A nanobody against a Lactobacillaceae PDDEXK-like domain protein

The target is the putative exodeoxyribonuclease 8 PDDEXK-like domain-containing protein from Lactobacillaceae.

Target sequence: MAKRYMSNSVYQYFLKCEANALFNLENPSIDEEPATPLLVGNYVHSYFESVESHESFVNKYSQFKNSSGKVKDLIHTKKGLRSDFQTAENMIKRLDDDDLFQYFYNDEDCEKESIVTGNMFGVPWKGKIDSLNVQKGYFCDIKTVDDLNKKHWSVDDHQWVSFFKDRHYATQMGMYKKMLQGMYHKPFSCYVFAVDKTQGNGLAAIEVPFEDMTEAVTSVEEHLPRVVQVEKHEAEPTRCEHCEYCKSTRQLTGFITDPEELIY

Starting nanobody, numbered sequentially along the chain: QVKLQESGGGLVQPGGSLRLSCASSVPISSFSAMGWYRQAPGKQRELVAGIIRSGYIEYADSVKGRFTISRDDAKNTVFLQMNSLTTEDTAVYYCNARNVRRGKRYQYWGQGTQVTVSS

Here is the predicted structure of the unmutated complex.
């Protein structure tokens, strides 16, 4: 049987809504047009990977073919670069001009877009590291965000949190750190460089706390067995009842008597 | 035409101190980063301490708490204060200055200065 790899994104989808995650895993979108935020993020990542990678990215999405065979330019209009990608260019310039970012991200020993794998709690896991320095024992990740200073309500924590906690980045980084330590038998520091889409293109350099990553990895150990059970159809997937998949597939099973239950 | 000149090396007893200087022939503000490397006989050159133009400082784990890197832009000089020296610190110490950008890396090395720690 072909080996399946778990990834942070798939894991997070299962935690968010098992029904939606399982449906998407079993019904991948063929030739679906990627969401603009994903394209903007990848525009930035490919630039810092290499000239060749960036040219390949731009060429691919300037000539995108959908399932009907029609070709679209997702990067440009007739007048030039689409506004979302002009914002991407501004974010690139902010990072490219920053001495701290360049010092770590582009050290001579760094390898770009490195595949990392490991057997994590009995499950094959795979990730891709933006910039990896095995010799110096660190790795870097670029995050593009809407606004670095915006607070986000956390239902689970019952408090306002940063974009970093809201997106569970300590889980992604902690799993990468653990896999790297298994591969190379040495400690690794994690540096996240974030740039925002605001007019000023704010920057942040984050050394991810060891304790945050350790806690997040422990949470993966706790929840991963359930995710595997659902993935294998050994348990019925839970429905969040709030995502678009759950909304579009819900059957009415009875009447509610308090309409305020519709607010969450 | 960029020249880096180290000074301050020498022989010292264990537990002693030395201060290394690296004078630059051009303004050190023209480099995105500067640092000190060392190479012991039979070993590869390793980073000791780095300082970025913006002020960030890093140290190798083996020297944290004992060594201090600093810069003086007015004197075009970078310093390495080395305290609590051990025989494991014996090496040639090199000054490095560089600009690091995507696809463009310029770096310059000094000639090196010998540091010997022995009783």

Every structure and every effect on binding described here is computed, and none has been measured.

1. The starting nanobody serves as the first template, and the replacement is Ser32 to Asp in CDR1. The serine rests against target Asp99. By the model, the mutant is less likely to bind. It has no reliable pose, but repulsion between two neighbouring carboxylates is a plausible cause.

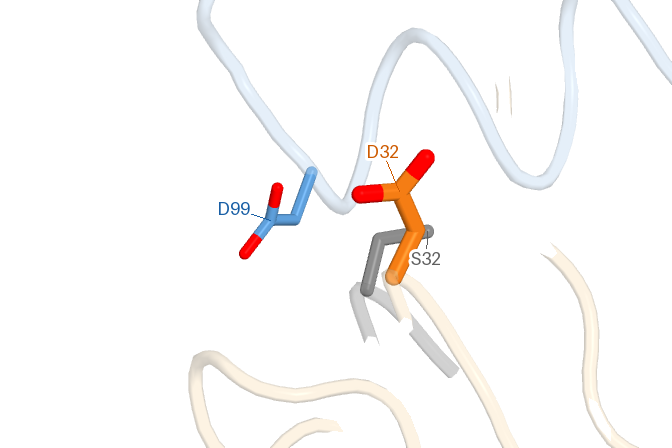
Ser32 to Asp beside target Asp99, with the old side chain in gray, the new one in orange and the target in blue. Dashes in these pictures mark polar contacts in a single prediction; a bond that most other predictions lack is treated as absent in the text.

2. Arg53 to His in CDR2 is paired with Arg98 to Leu in CDR3. The arginines form salt bridges with target Asp99 and Asp107, respectively, and Arg98 also lies near the like-charged target Lys136. Predicted binding becomes far less likely, and the nanobody cannot be placed with confidence. Losing two charge pairs probably matters, though their shares cannot be separated.

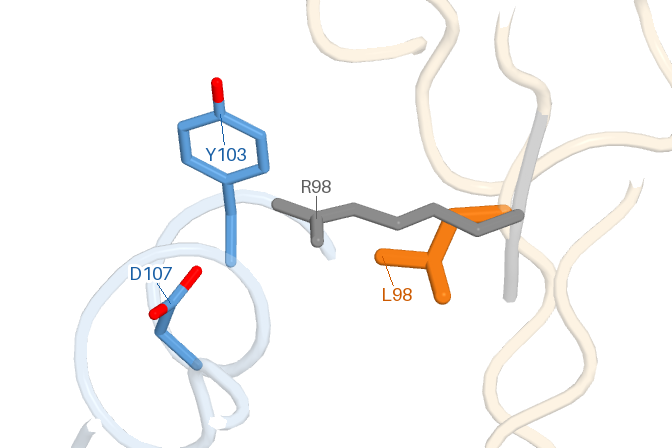
Arg98 to Leu, laid onto the template's pose, with target Tyr103 and Asp107.

3. This mutant combines Ile52 to Phe with Arg98 to His. Ile52 lies against target Asp99, Leu100 and Tyr103, while Arg98 pairs with Asp107. The model finds it much less likely to bind and gives no dependable pose. The ring may crowd the isoleucine's niche, and a mostly neutral histidine may be a poor partner for aspartate.

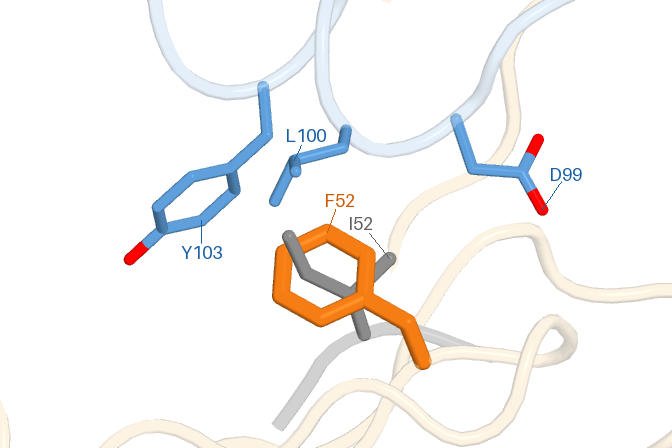
Ile52 to Phe among target Asp99, Leu100 and Tyr103.

4. Tyr56 to Thr comes with Arg105 to Pro. Tyr56 covers target Leu100 and Phe104; Arg105 hydrogen-bonds to the backbone of target Asn106 and leans on Glu108. The computed likelihood of binding falls sharply, leaving the pose uncertain. Threonine may be too short for the hydrophobic patch, while proline cannot donate the hydrogen bond and may bend CDR3.

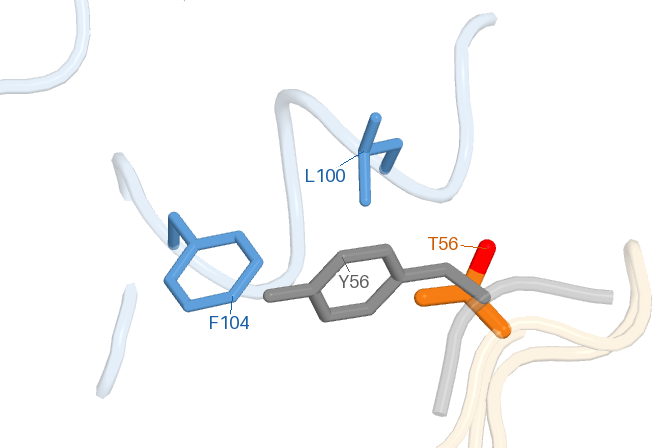
Tyr56 to Thr with target Leu100 and Phe104.

5. Tyr56 to Trp and Arg98 to His alter the ring over target Leu100 and Phe104 and the partner of target Asp107. The mutant is predicted to be less likely to bind. Tryptophan keeps both contacts and adds target Tyr103, but His98 holds nothing steadily. Binder Arg105 gains contact with Asp107, while binder Arg101 loses its bonds to target Asp99 and the Asp96 backbone. The lost polar pairings may outweigh the added packing.

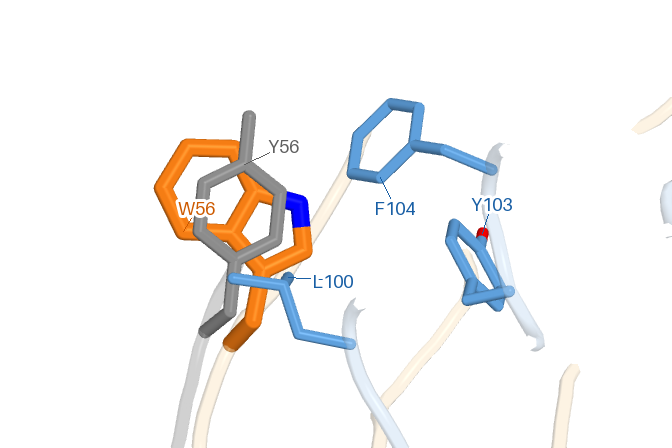
Tyr56 to Trp with target Leu100, Tyr103 and Phe104.

6. Ser32 to Gly is made alongside Tyr56 to Arg. The serine touches target Asp99, and the tyrosine touches Leu100 and Phe104. Binding is far less likely by the model, and no trustworthy complex emerges. Arginine would bring charge onto a nonpolar patch, and glycine may loosen CDR1; either could contribute.

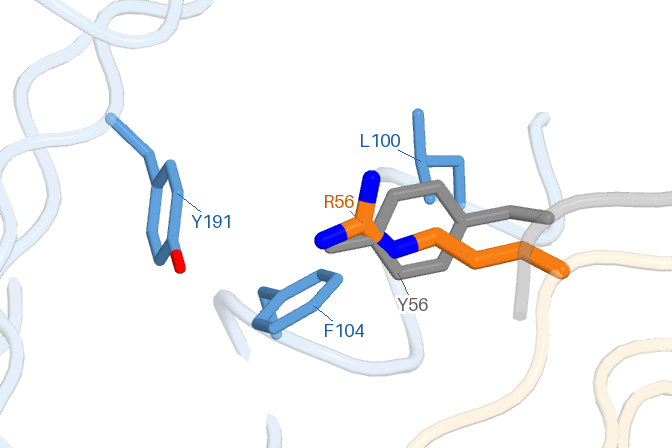
Tyr56 to Arg with target Leu100, Phe104 and Tyr191.

7. Tyr56 to Leu, made alone, exchanges the ring on target Leu100 and Phe104 for an aliphatic side chain. The model rates this mutant much less likely to bind. Without a reliable pose the cause is uncertain, but hydrophobicity alone appears insufficient: tyrosine's reach or flat face probably counts.

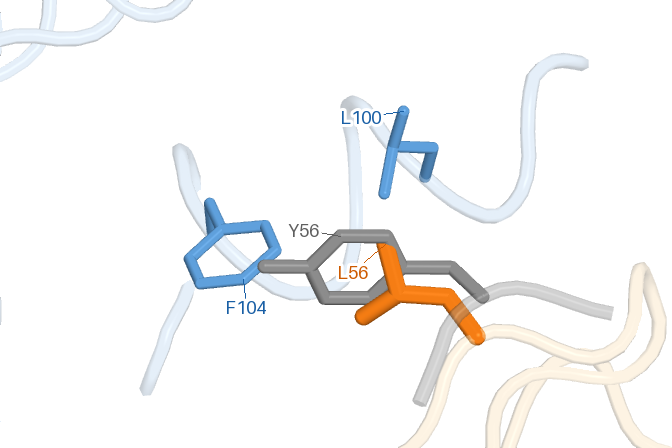
Tyr56 to Leu with target Leu100 and Phe104.

8. Tyr56 to Thr now accompanies Arg105 to Phe. The tyrosine meets target Leu100 and Phe104, and the arginine meets Glu108 and the Asn106 backbone. The mutant is far less likely to bind, according to the model, and its placement is unresolved. Phenylalanine cannot supply arginine's hydrogen bond, but Thr56, shared with mutant 4, could account for both results.

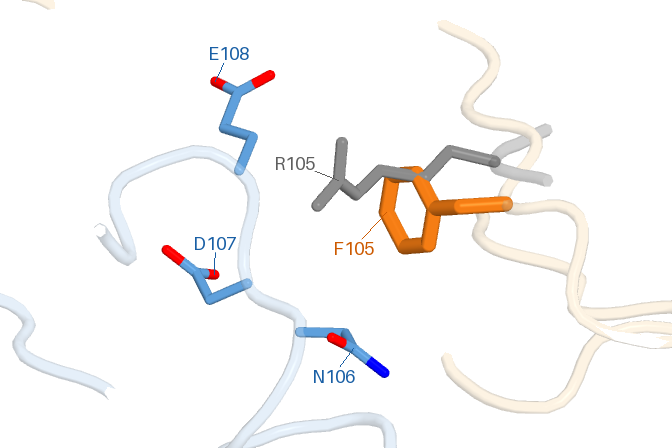
Arg105 to Phe with target Asn106, Asp107 and Glu108.

9. Ser32 to Asn puts a neutral amide where serine touches target Asp99. The predicted likelihood of binding is essentially unchanged, and the template is retained. Asn32 hydrogen-bonds to Asp99, while binder Arg101 gives up its salt bridge to that residue and its bond to the target Asp96 backbone. Gain and loss may roughly cancel.

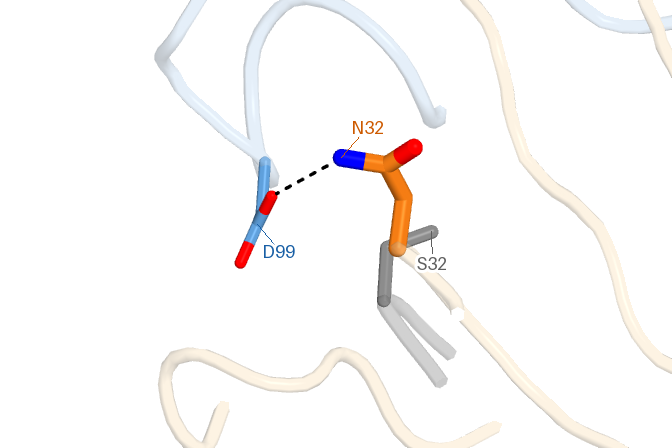
Ser32 to Asn beside target Asp99.

10. Glu58 to Asp shortens a CDR2 side chain that lies against target Tyr103 and hydrogen-bonds to it. By the model, the mutant is more likely to bind, and it becomes the template. Asp58 preserves both interactions, and the backbone of binder Arg102 gains a hydrogen bond to target Asp96. The shorter acid may hold the tyrosine with less flexibility to surrender.

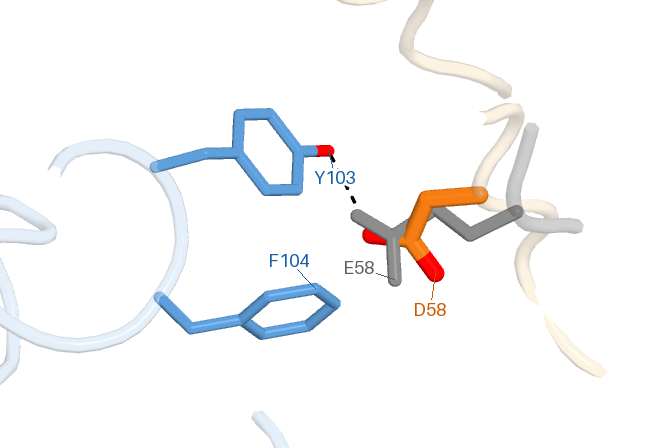
Glu58 to Asp with target Tyr103 and Phe104.

11. Binder Gly103 to Ile adds a branched side chain at a CDR3 position that only grazes target Asn106. Binding is computed to be less likely. Ile103 reaches target Val51, and binder Arg102 gains contact with target Phe48. These additions do not explain the decline; the loop may depend on glycine's backbone freedom.

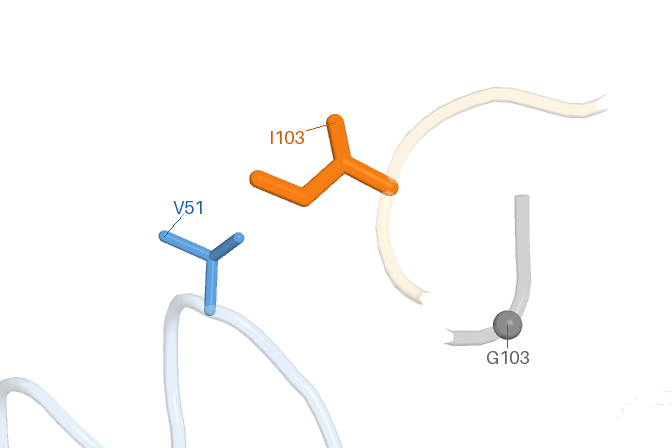
Binder Gly103 to Ile near target Val51, with the template laid onto the mutant's pose.

12. Ile52 to Asn places a polar group of similar size where isoleucine nestles among target Asp99, Leu100 and Tyr103. The model makes binding much less likely and settles on no firm pose. An amide here would probably shed water without finding enough hydrogen bonds in return.

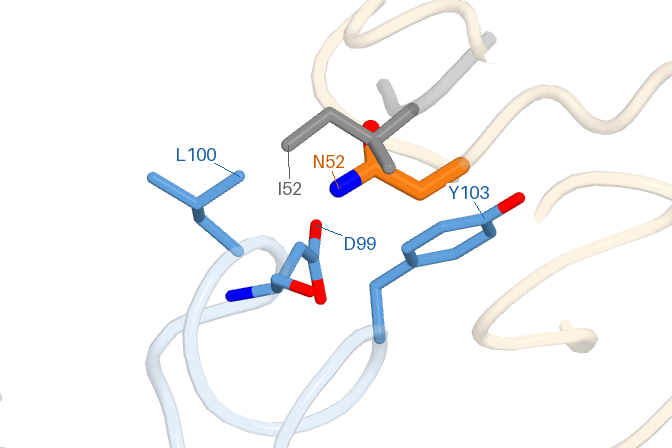
Ile52 to Asn among target Asp99, Leu100 and Tyr103.

13. Tyr56 to Ile replaces the ring spanning target Leu100 and Phe104. This mutant is less likely to bind in the prediction. Isoleucine retains Leu100 but misses Phe104, and binder Arg101 loses its salt bridge to target Asp99. As with leucine, an aliphatic side chain seems unable to cover the patch as tyrosine does.

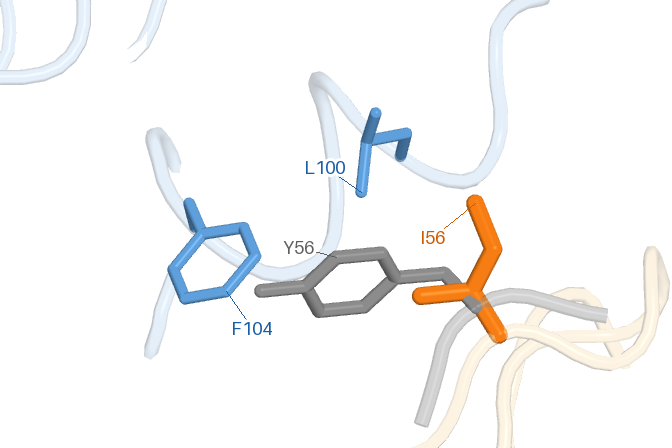
Tyr56 to Ile with target Leu100 and Phe104.

14. Gly50 to Arg introduces a long, charged side chain where CDR2 just brushes target Tyr103. The modelled likelihood of binding drops steeply. Arg50 lies against Tyr103, but binder Ala33 loses that contact and binder Ser32 leaves target Asp99. The added bulk appears to push CDR1 off the target helix.

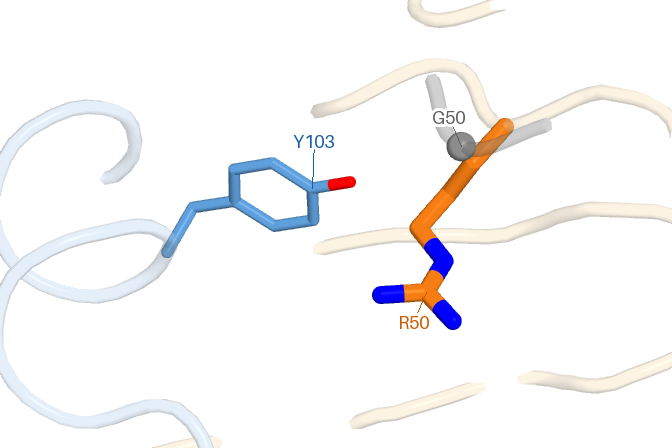
Gly50 to Arg beside target Tyr103.

15. Ile57 to Ala is combined with binder Val100 to Thr. Ile57 has no lasting contact with the target, and Val100 rests on target Asn106. The model judges the mutant more likely to bind, and both replacements join Asp58 in the template. Thr100 sits against target Gln102, and Asp58 now also touches target Phe104, although target Asp99 loses its contact with Ser32 and its salt bridge with Arg101. A small reseating may improve the fit, but neither replacement can be credited alone.

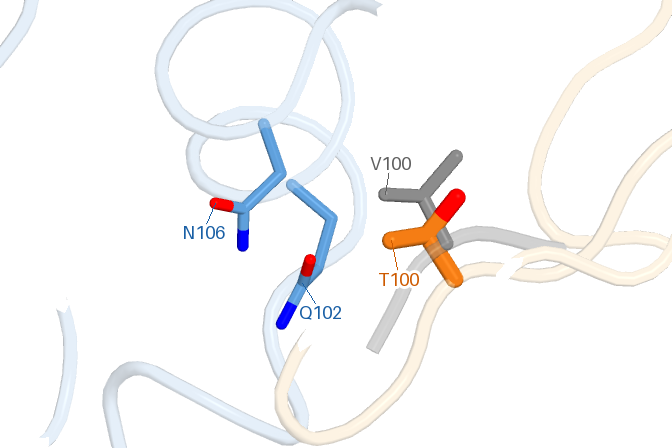
Binder Val100 to Thr with target Gln102 and Asn106.

16. Asp58 to Ala and Thr100 to Ser trim two binder side chains. Asp58 hydrogen-bonds to target Tyr103 and contacts both it and Phe104, while Thr100 meets target Gln102. Predicted binding is far less likely. Ala58 only skims Tyr103, and Ser100 scarcely reaches Gln102. The missing hydrogen bond and thinner packing are both plausible causes.

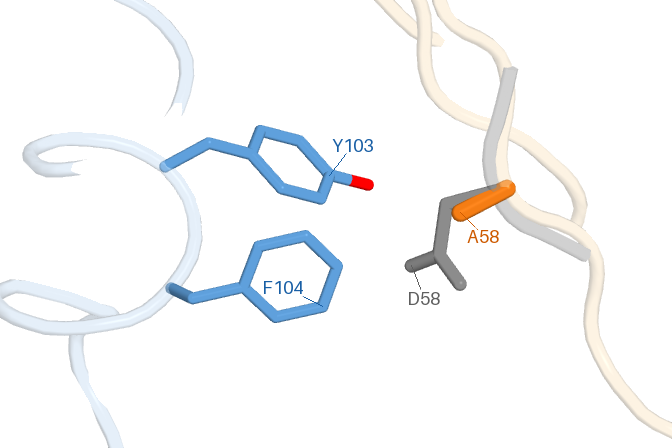
Asp58 to Ala with target Tyr103 and Phe104.

17. Binder Gly103 to Ile is made in the current template, where the glycine has no steady partner on the target. By the model, the mutant is less likely to bind. Ile103 makes only glancing contact with target Tyr47. Binder Thr100 and Arg102 gain hydrogen bonds to the backbones of target Gln102 and Tyr47, respectively, and Arg101 settles against Gln102. Again the added contacts leave the decline unexplained, and loop strain remains a possibility.

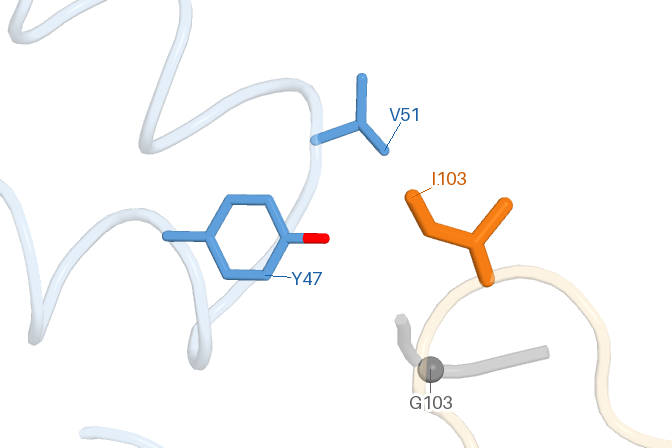
Binder Gly103 to Ile with target Tyr47 and Val51.

The best design is mutant 15, which carries Ile57 to Ala, Glu58 to Asp and Val100 to Thr. The model places it with confidence and finds it far more likely to bind than the starting nanobody.

Final sequence: QVKLQESGGGLVQPGGSLRLSCASSVPISSFSAMGWYRQAPGKQRELVAGIIRSGYADYADSVKGRFTISRDDAKNTVFLQMNSLTTEDTAVYYCNARNTRRGKRYQYWGQGTQVTVSS

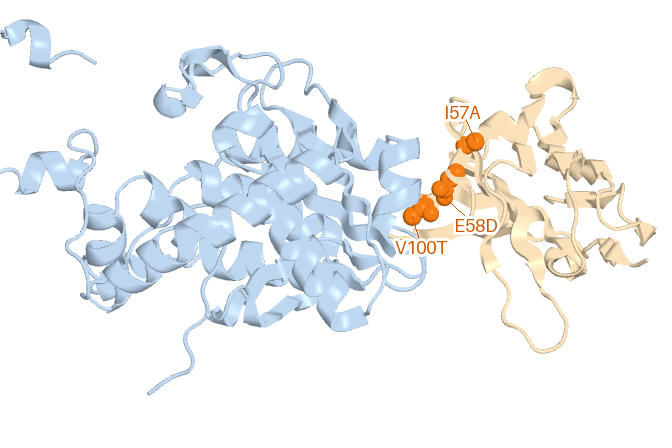
The whole final complex, with the target in pale blue, the binder in pale orange and side chains that differ from the start as orange spheres.

The predictions favor a binder that covers the target's helical patch of Leu100, Tyr103 and Phe104 and meets the flanking acids with positive charge. On the binder, this means a nonpolar isoleucine at 52, a tyrosine at 56 and a short acid at 58 to hydrogen-bond with target Tyr103, with the small Ala33 and Gly50 alongside. Around this core, binder Arg53 and Arg98 pair with target Asp99 and Asp107, Arg105 bonds to the target Asn106 backbone, and Thr100 rests on target Gln102. These four positions are changed only in double mutants, so their individual worth is less certain.

The predictions disfavor an acid at binder position 32, an amide at 52, aliphatic substitutes for Tyr56, and bulk in place of Gly50 or Gly103. Extra contacts alone do not ensure a better predicted binder, and the gains come from modest replacements that leave the core packing intact.